A tyrosine on a strand, flanked in sequence by a valine and a histidine, marks the binding site on this NlpC/P60 domain-containing protein from an unclassified Endozoicomonas. The starting design, a 66-residue minibinder, met that site with two helices and the loop between them.

Target sequence: MQPLQDDQTSKALLKPATVVPCTTESDQPAQWKLEFCQYKATMMLGTGELKFFPFILNGEIYHRINRFTGCNSVSRSDEVLLENFTERQAEKNNLIKRRLSDVITKGFKNVCIVLDKDTKEPIKGVCHDFAYYLSLGLSNFESPRYDHDAFFESLPNIKVIEFTGEQDLRFGDIVQITEQPACVEHKPLVYHSVVYIGDGKYISKISELDIYFQDLESILDTTEARKKGRLRVIRETDTL

Starting binder: MTKDELIRALIVFLLKHYHVDALYVMQVAKRNFTKEEIQALLDSNDPKVVKRFFKERGHAEVIANQ

This is the structural model for those sequences.
């Protein structure tokens, strides 16, 4: 009962993602560069399927970043670098890359405190919370359970932008899958949040579980109820 | 209400009371619960009843706090 989860047609259609070697001398030459396998893998999620890209760090293949421990065989949190940045975003992109490296080496639960809105107790966090940590740099905050617009209004320098295509995304943009029309008090229901990391790749935390790399096709495939949904972009603006 | 509409209402109800992933709730409910079961959960109007139902059906992780 396994061949369907190992989609051989998908493997034949996918080429290895090219991960440009880190050229910055910030700390060390990248000895473990983030590379993506050319094929997608599948896992079961609530009896459905999740498609994702396995990735390669330090010669080891991983399916996911463990939320508690990251990728155990990676010993250097500062060395995971992606290169497709514009110069005007360089400092912001470096911060996002640093947070990604921390998640990979330490696990999300060791770098971000997500609080339950009512009890104020630490919780595991969901897809939105991870995106807000990685893209916006929030490392200790109350999770916005459904009122994400009020959450953004409480933050400086945040734009909510219409999704106009992958070509208009910047490294670190949050892409949210929303339902239209607005359902609760004229607010959109936000089903999922992912972070764009260049070259058609997104990083996604799946519920309270681990963190995966996907493309837009795979993300949309997992959001069946969003056939009529809209994408929006959450972007931290440059001040000054 | 259609099953999809009931699932949407269930997601909104759960988000008012728990830290849940709307996508994951949708996937689990669509694949594992009947329309009638979802209606009964909404009719209960009790977040503890709903959380227990997910747990008893083997989906405690959908509403897990840790």
């Amino acid at each position: 009962m396994q061949p369907l989860q190992d989609d051989q047609t998908s493997k034949a259609l996918l080429k290895p993602a090219t991960v440009v070697p880190c050229t910055t001398e910030s700390d060390q030459p990248a000895q473990w560069k983030l590379e993506f396998c050319q094929y997608k893998a599948t896992m079961m999620l609530g009896t459905g399927e999740l498609k994702f890209f396995p990735f390669i760090l330090n010669g080891e293949i991983y399916h996911r970043i463990n939320r508690f421990t990251g990728c155990n065989s990676v010993s250097r949190s500062d060395e995971v670098l992606l290169e497709n940045f514009t110069e005007r975003q360089a400092e912001k992109n470096n911060l996002i890359k640093r947070r990604l490296s921390d998640v990979i080496t330490k696990g999300f639960k060791n770098v971000c405190i997500v609080l339950d809105k009512d009890t104020k107790e630490p919780i595991k966090g969901v897809c939105h919370d991870f995106a807000y940590y990685l893209s916006l740099g929030l490392s200790n905050f109350e999770s916005p359970r459904y009122d994400h617009d009020a959450f953004f209004e409480s933050l400086p320098n945040i734009k909510v932008i219409e999704f106009t295509g992958e070509q208009d995304l910047r490294f670190g943009d949050i892409v949210q899958i929303t339902e239209q029309p607005a359902c609760v008090e004229h607010k959109p229901l936000v089903y999922h949040s992912v972070v764009y990391i260049g070259d058609g790749k997104y990083i996604s935390k799946i519920s309270e579980l681990d963190i995966y790399f996907q493309d837009l096709e795979s993300i949309l495939d997992t959001t069946e109820a969003r056939k009529k949904g809209r994408l929006r972009v959450i972007r931290e603006t440059d001040t000054l | 209400m259609t099953k999809d509409e009931l699932i949407r209402a269930l997601i909104v109800f759960l988000l008012k009371h728990y830290h849940v992933d709307a996508l994951y709730v949708m996937q689990v409910a669509k694949r594992n619960f009947t329309k009638e079961e979802i209606q009964a959960l909404l009719d209960s109007n009790d977040p503890k009843v709903v959380k227990r139902f997910f747990k008893e059906r083997g989906h405690a992780e959908v509403i897990a706090n840790q």

All structures and outcomes here were computed, from predicted complexes judged at their interface, and none was measured. Every mutation was made in the binder, and each candidate was compared with its parent, the best design up to that point.

## Candidate 1: L15E+K16Y+H17L+L23V

Binder L15 lay against target Y146, while K16 made a backbone hydrogen bond to target R145, which H17 grazed. L23 paired backbones with the target's landmark tyrosine, Y191, and touched H192, T222 and T223. Swapping in these mutations was predicted to leave a far weaker binder. No reliable pose emerged, so the cause could not be traced.

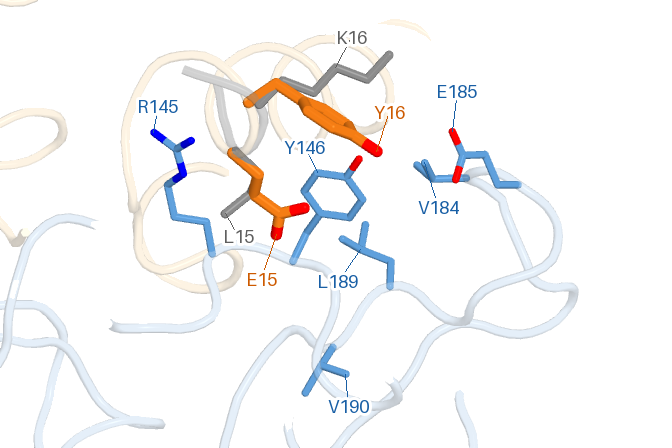
K16Y and L15E laid onto the parent's pose near target R145, Y146 and L189, with old side chains gray, new ones orange and target residues blue. These views use one predicted model apiece and draw its polar contacts as dashes; a bond that most other predictions lack is treated as absent in the text.

## Candidate 2: V28I

V28, in the second helix, had no lasting contact with the target. V28I made the design bind no differently in the model. Isoleucine reached target T47, apparently too minor a contact to matter, and the parent stayed.

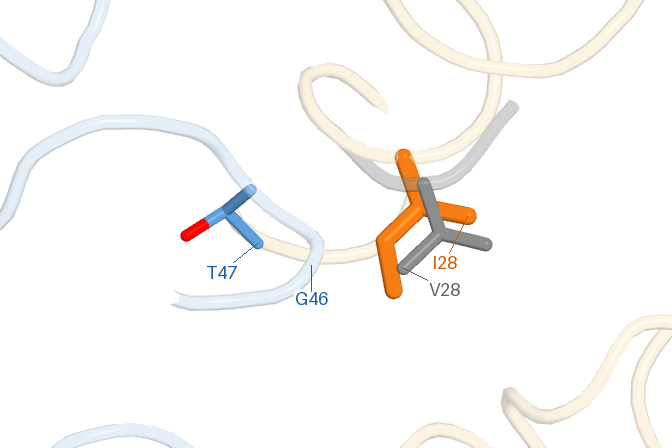
V28I beside target G46 and T47.

## Candidate 3: L15T+Y24H

L15 rested on target Y146, and Y24 on target S207. This variant was a stronger predicted binder and became the parent. T15 only brushed the target, but H24 hydrogen-bonded to S207 and packed against L45 and I206. Binder D21 also gained a hydrogen bond to target H192. The compact, polar imidazole may have suited this spot, although neither mutation was tested alone.

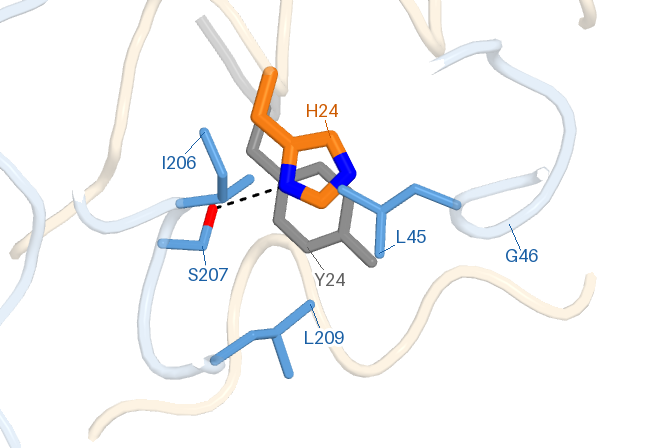
Y24H among target L45, I206 and S207.

## Candidate 4: H17E+A22L

H17 skimmed target R145, while A22 packed against target Y191 and shared a backbone hydrogen bond with it. For predicted binding, the pair was severely detrimental. There was no trustworthy pose; leucine may have crowded the close approach to Y191, but the two effects were not separated.

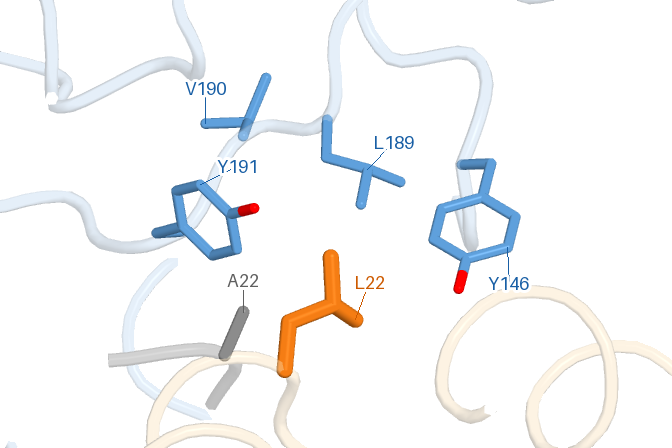
A22L near target L189, V190 and Y191.

## Candidate 5: V20F+L23F+R31K+E61M

V20 lightly touched target V126 and H128, as R31 did T47 and G48. L23 met target Y191, H192 and T222, and E61 met L209. Engineered into the parent, the mutations greatly loosened modelled binding. K31 and M61 found target T47 and L45, but the binder shifted, and both D21 and F23 lost hold of target H192. Two new rings near the central loop may have been too bulky.

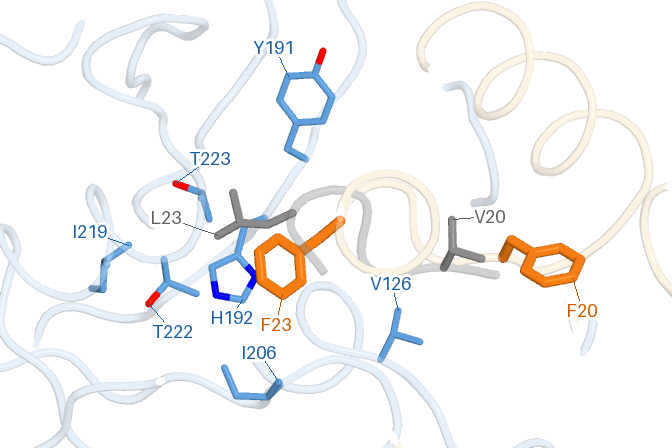
L23F and V20F with target V126, Y191, H192 and T222.

## Candidate 6: D4L+D21M

D4 made glancing contact with target A225. D21 touched target C127 and hydrogen-bonded to H192 and the backbone of S207. The variant showed sharply reduced predicted binding. L4 remained marginal, while M21 occupied the same site without either hydrogen bond. Losing the carboxylate's polar anchoring was the likelier cause, though it was not isolated.

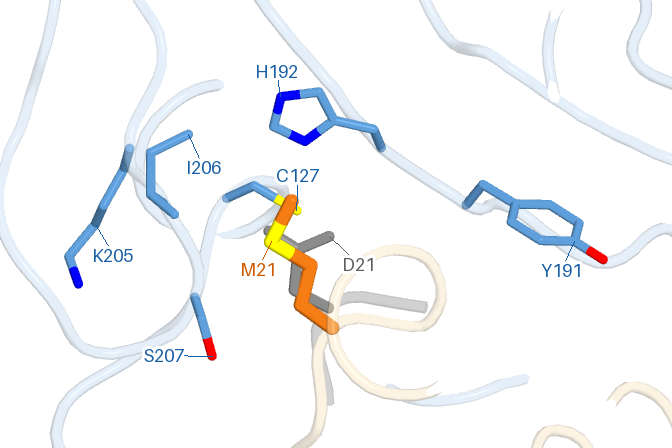
D21M among target C127, H192 and S207.

## Candidate 7: N32S

N32 packed against target T47 and hydrogen-bonded to it. Swapping in N32S left an about equally good binder by prediction. Serine kept the hydrogen bond, which probably sufficed, and the parent was retained.

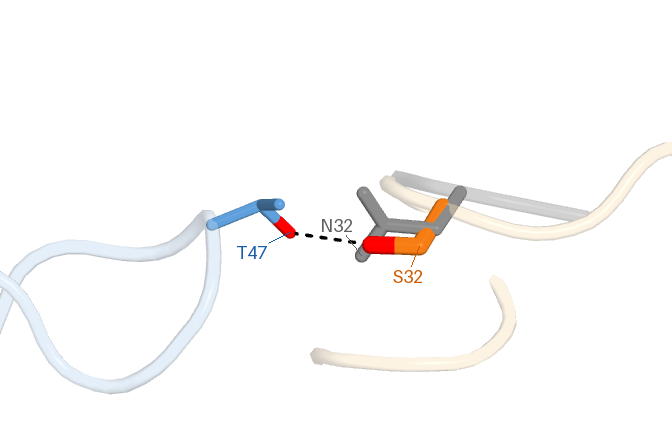
N32S next to target T47.

## Candidate 8: K16R+Y18L+M26F+K30M

K16 engaged target R145 and Y146, and Y18 grazed R145. M26 lay against target Y191, A225 and R226, and K30 against A225. Together the mutations made the design bind far worse in the model. Without a dependable pose, none could be singled out.

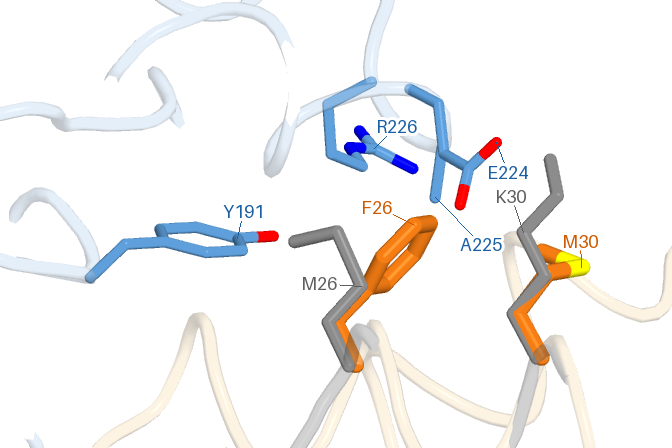
M26F and K30M laid onto the parent's pose near target Y191, A225 and R226.

## Candidate 9: K16W+Y18M+L23V+A64L

K16 and Y18 sat by target R145, L23 met Y191, H192 and T222, and A64 brushed E208. This variant was a much weaker predicted binder than its parent. W16 and M18 kept the old contacts, L64 made no steady one, and V23 traded target T222 for I206. The pose moved, breaking the hydrogen bonds from binder D21 to target H192 and from A22 to Y191. Short, branched valine may have filled its pocket poorly, but it was never tested alone.

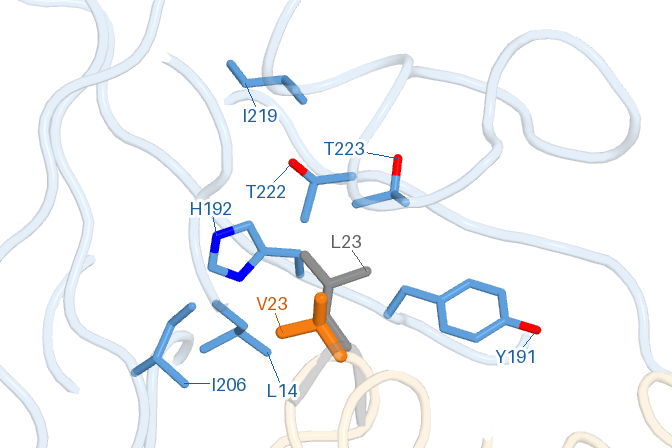
L23V amid target Y191, H192, I206 and T222.

## Candidate 10: R8A

R8, in the first helix, formed a salt bridge with target E179. As far as computed binding went, R8A was strongly detrimental. Alanine scarcely reached the target, and binder D21 and A22 lost their hydrogen bonds to target H192 and Y191. The charge pair seemed to steady the interface well beyond its own position.

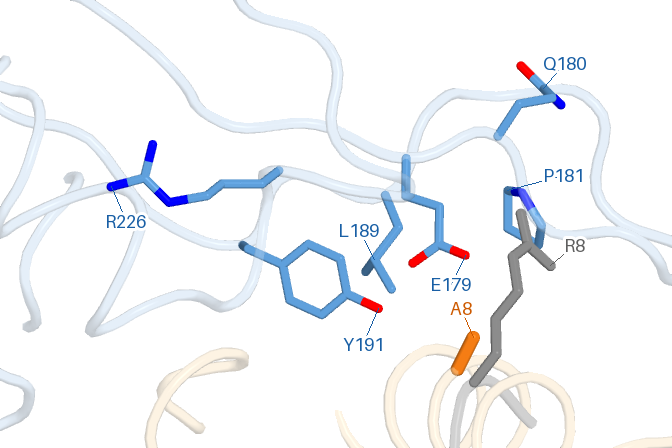
R8A facing target E179, L189 and Y191.

## Candidate 11: V20Y

V20, in the central loop, only grazed target V126 and H128. Introducing V20Y loosened predicted binding drastically. Tyrosine found no stable partner, and the binder shifted, pulling I11 off target Y191 and D21 off C127. With the earlier shift in the phenylalanine-bearing candidate, this suggested that the loop accommodated a ring poorly here.

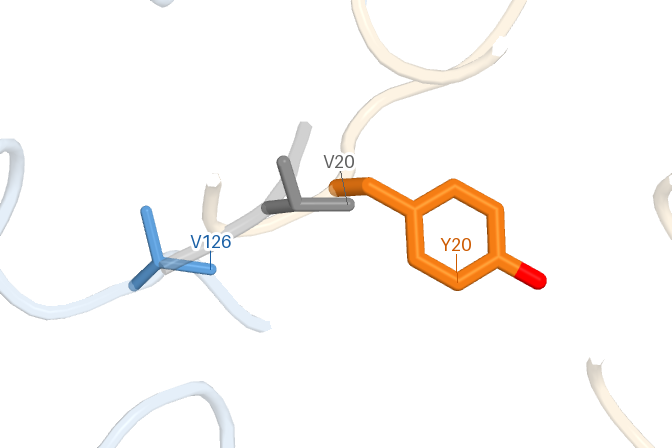
V20Y beside target V126.

## Candidate 12: L23M

L23 paired backbones with target Y191 and packed against H192 and T222. The L23M variant showed improved predicted binding and became the parent. Methionine kept those contacts and added target L45, I206 and T223. Its flexible, unbranched chain probably followed the pocket more closely than leucine, or the valine and phenylalanine tried in combinations.

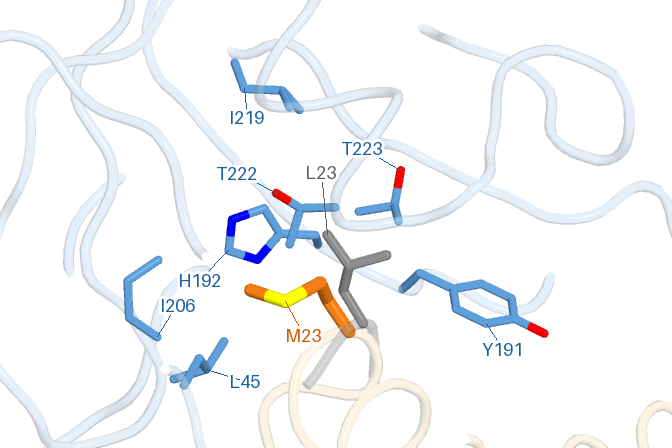
M23 from the L23M mutation, surrounded by target L45, H192, I206, T222 and T223.

## Candidate 13: I11T+M26R

I11 covered target L189 and Y191, and M26 lay against Y191 and T223. Swapping in the pair was predicted to give a far weaker binder. R26 made a salt bridge with target E179 and hydrogen bonds to Y191 and the T223 backbone, while T11 lost Y191. The new polar bonds may not have repaid the loss of nonpolar cover around that ring.

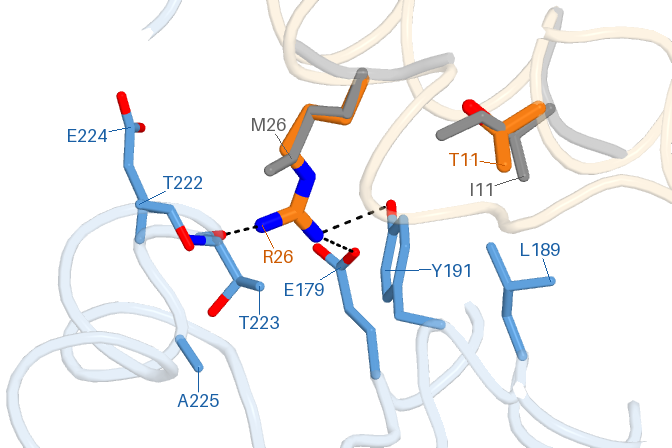
M26R and I11T around target E179, L189 and Y191.

## Candidate 14: A22L

A22 sat against target Y191, backbone bonded to backbone. On its own, A22L made the design bind much worse in the model. Leucine kept both interactions, but binder I11 lost target L189 and Y191, and M23 lost L45. The larger side chain probably wedged the surfaces apart, which would also fit candidate 4.

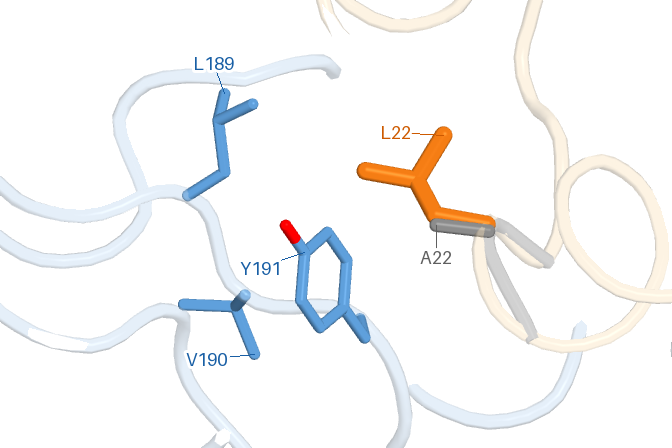
A22L against target L189, V190 and Y191.

## Candidate 15: Q66R

The C-terminal Q66 had no persistent target contact in this parent. The Q66R variant was a weaker predicted binder. Arginine just reached target I123, and binder H19 lost its hydrogen bond to target D116; the contacts offered no clear explanation.

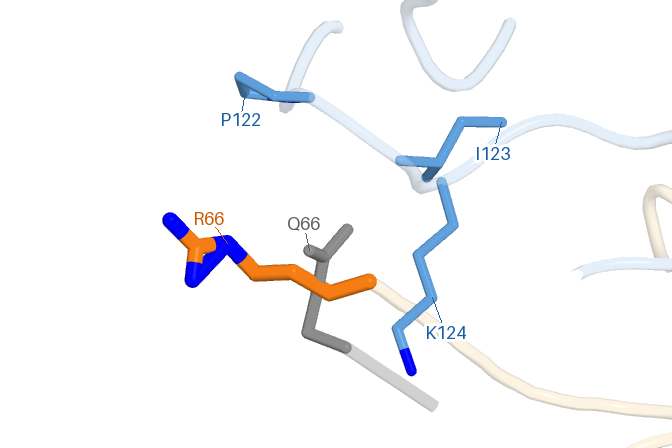
Q66R near target P122, I123 and K124.

## Candidate 16: T15L+H19Y+Q27H+A64P

T15 brushed target R145, Y146 and L189, and A64 brushed E208. H19 hydrogen-bonded to target D116 and S143, and Q27 to the T222 backbone. For predicted binding the set was beneficial, and it became the parent. L15 again packed on target Y146, and P64 settled against E208. Y19 kept the bond to target D116 and exchanged the one to S143 for the K117 backbone, while H27 bridged the backbones of L45 and T222. The gain may have been shared among them.

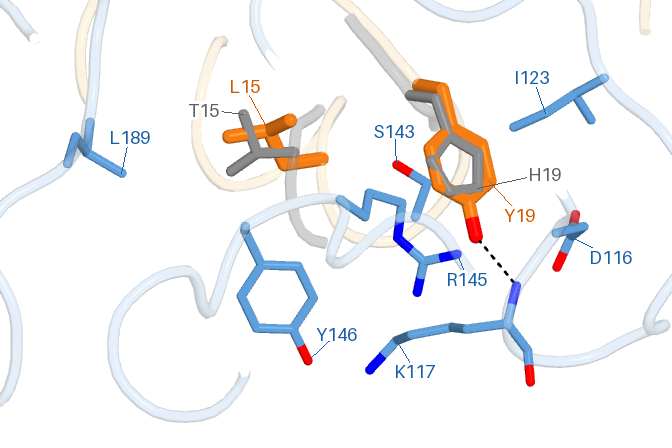
H19Y and T15L with target D116, K117, R145 and Y146.

## Candidate 17: Y19D

Y19 packed among target D116, I123, S143 and R145, hydrogen-bonding to D116 and the K117 backbone. Engineered into the parent, Y19D loosened modelled binding. Aspartate bonded to target S143 but lost D116 and K117, and lay close to the like-charged D129. This acidic neighbourhood seemed to prefer a hydrogen-bond-donating ring, as histidine and tyrosine both offered.

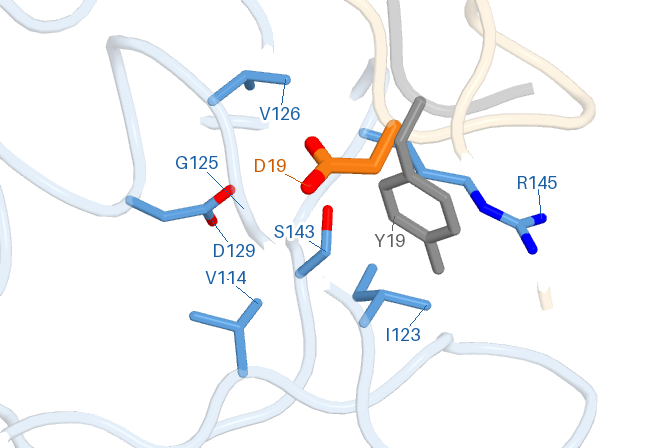
Y19D among target I123, D129, S143 and R145.

## What the target wanted

Candidate 16 was the best design, predicted to bind far better than the start. It carried H19Y+L23M+Y24H+Q27H+A64P, with position 15 back at leucine.

Final binder: MTKDELIRALIVFLLKHYYVDAMHVMHVAKRNFTKEEIQALLDSNDPKVVKRFFKERGHAEVIPNQ

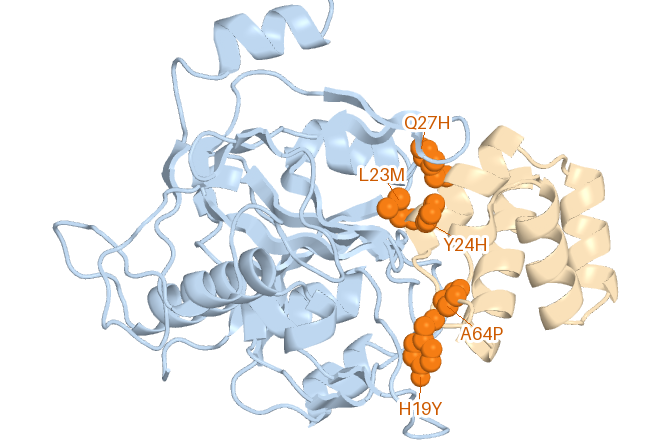
The final complex, with the target pale blue, the binder pale orange and side chains that differ from the start as orange spheres.

The predictions favored a close fit around target Y191: a small residue at binder position 22, flexible methionine at 23 with its backbone paired to the tyrosine, and nonpolar side chains at 11 and 26. They favored R8 opposite target E179, and D21 bonded to target H192 and S207. The best design also placed polar rings at 19, 24 and 27, facing target D116, S207 and the L45 and T222 backbones respectively, though these arrived only in combinations.

Binder positions 28 and 32 tolerated conservative changes. The predictions disfavored bulk at 22, a ring at 20, an acid at 19, arginine at 66 and removal of the R8 side chain. Less certainly, they disfavored a nonpolar residue at 21 and valine or phenylalanine at 23.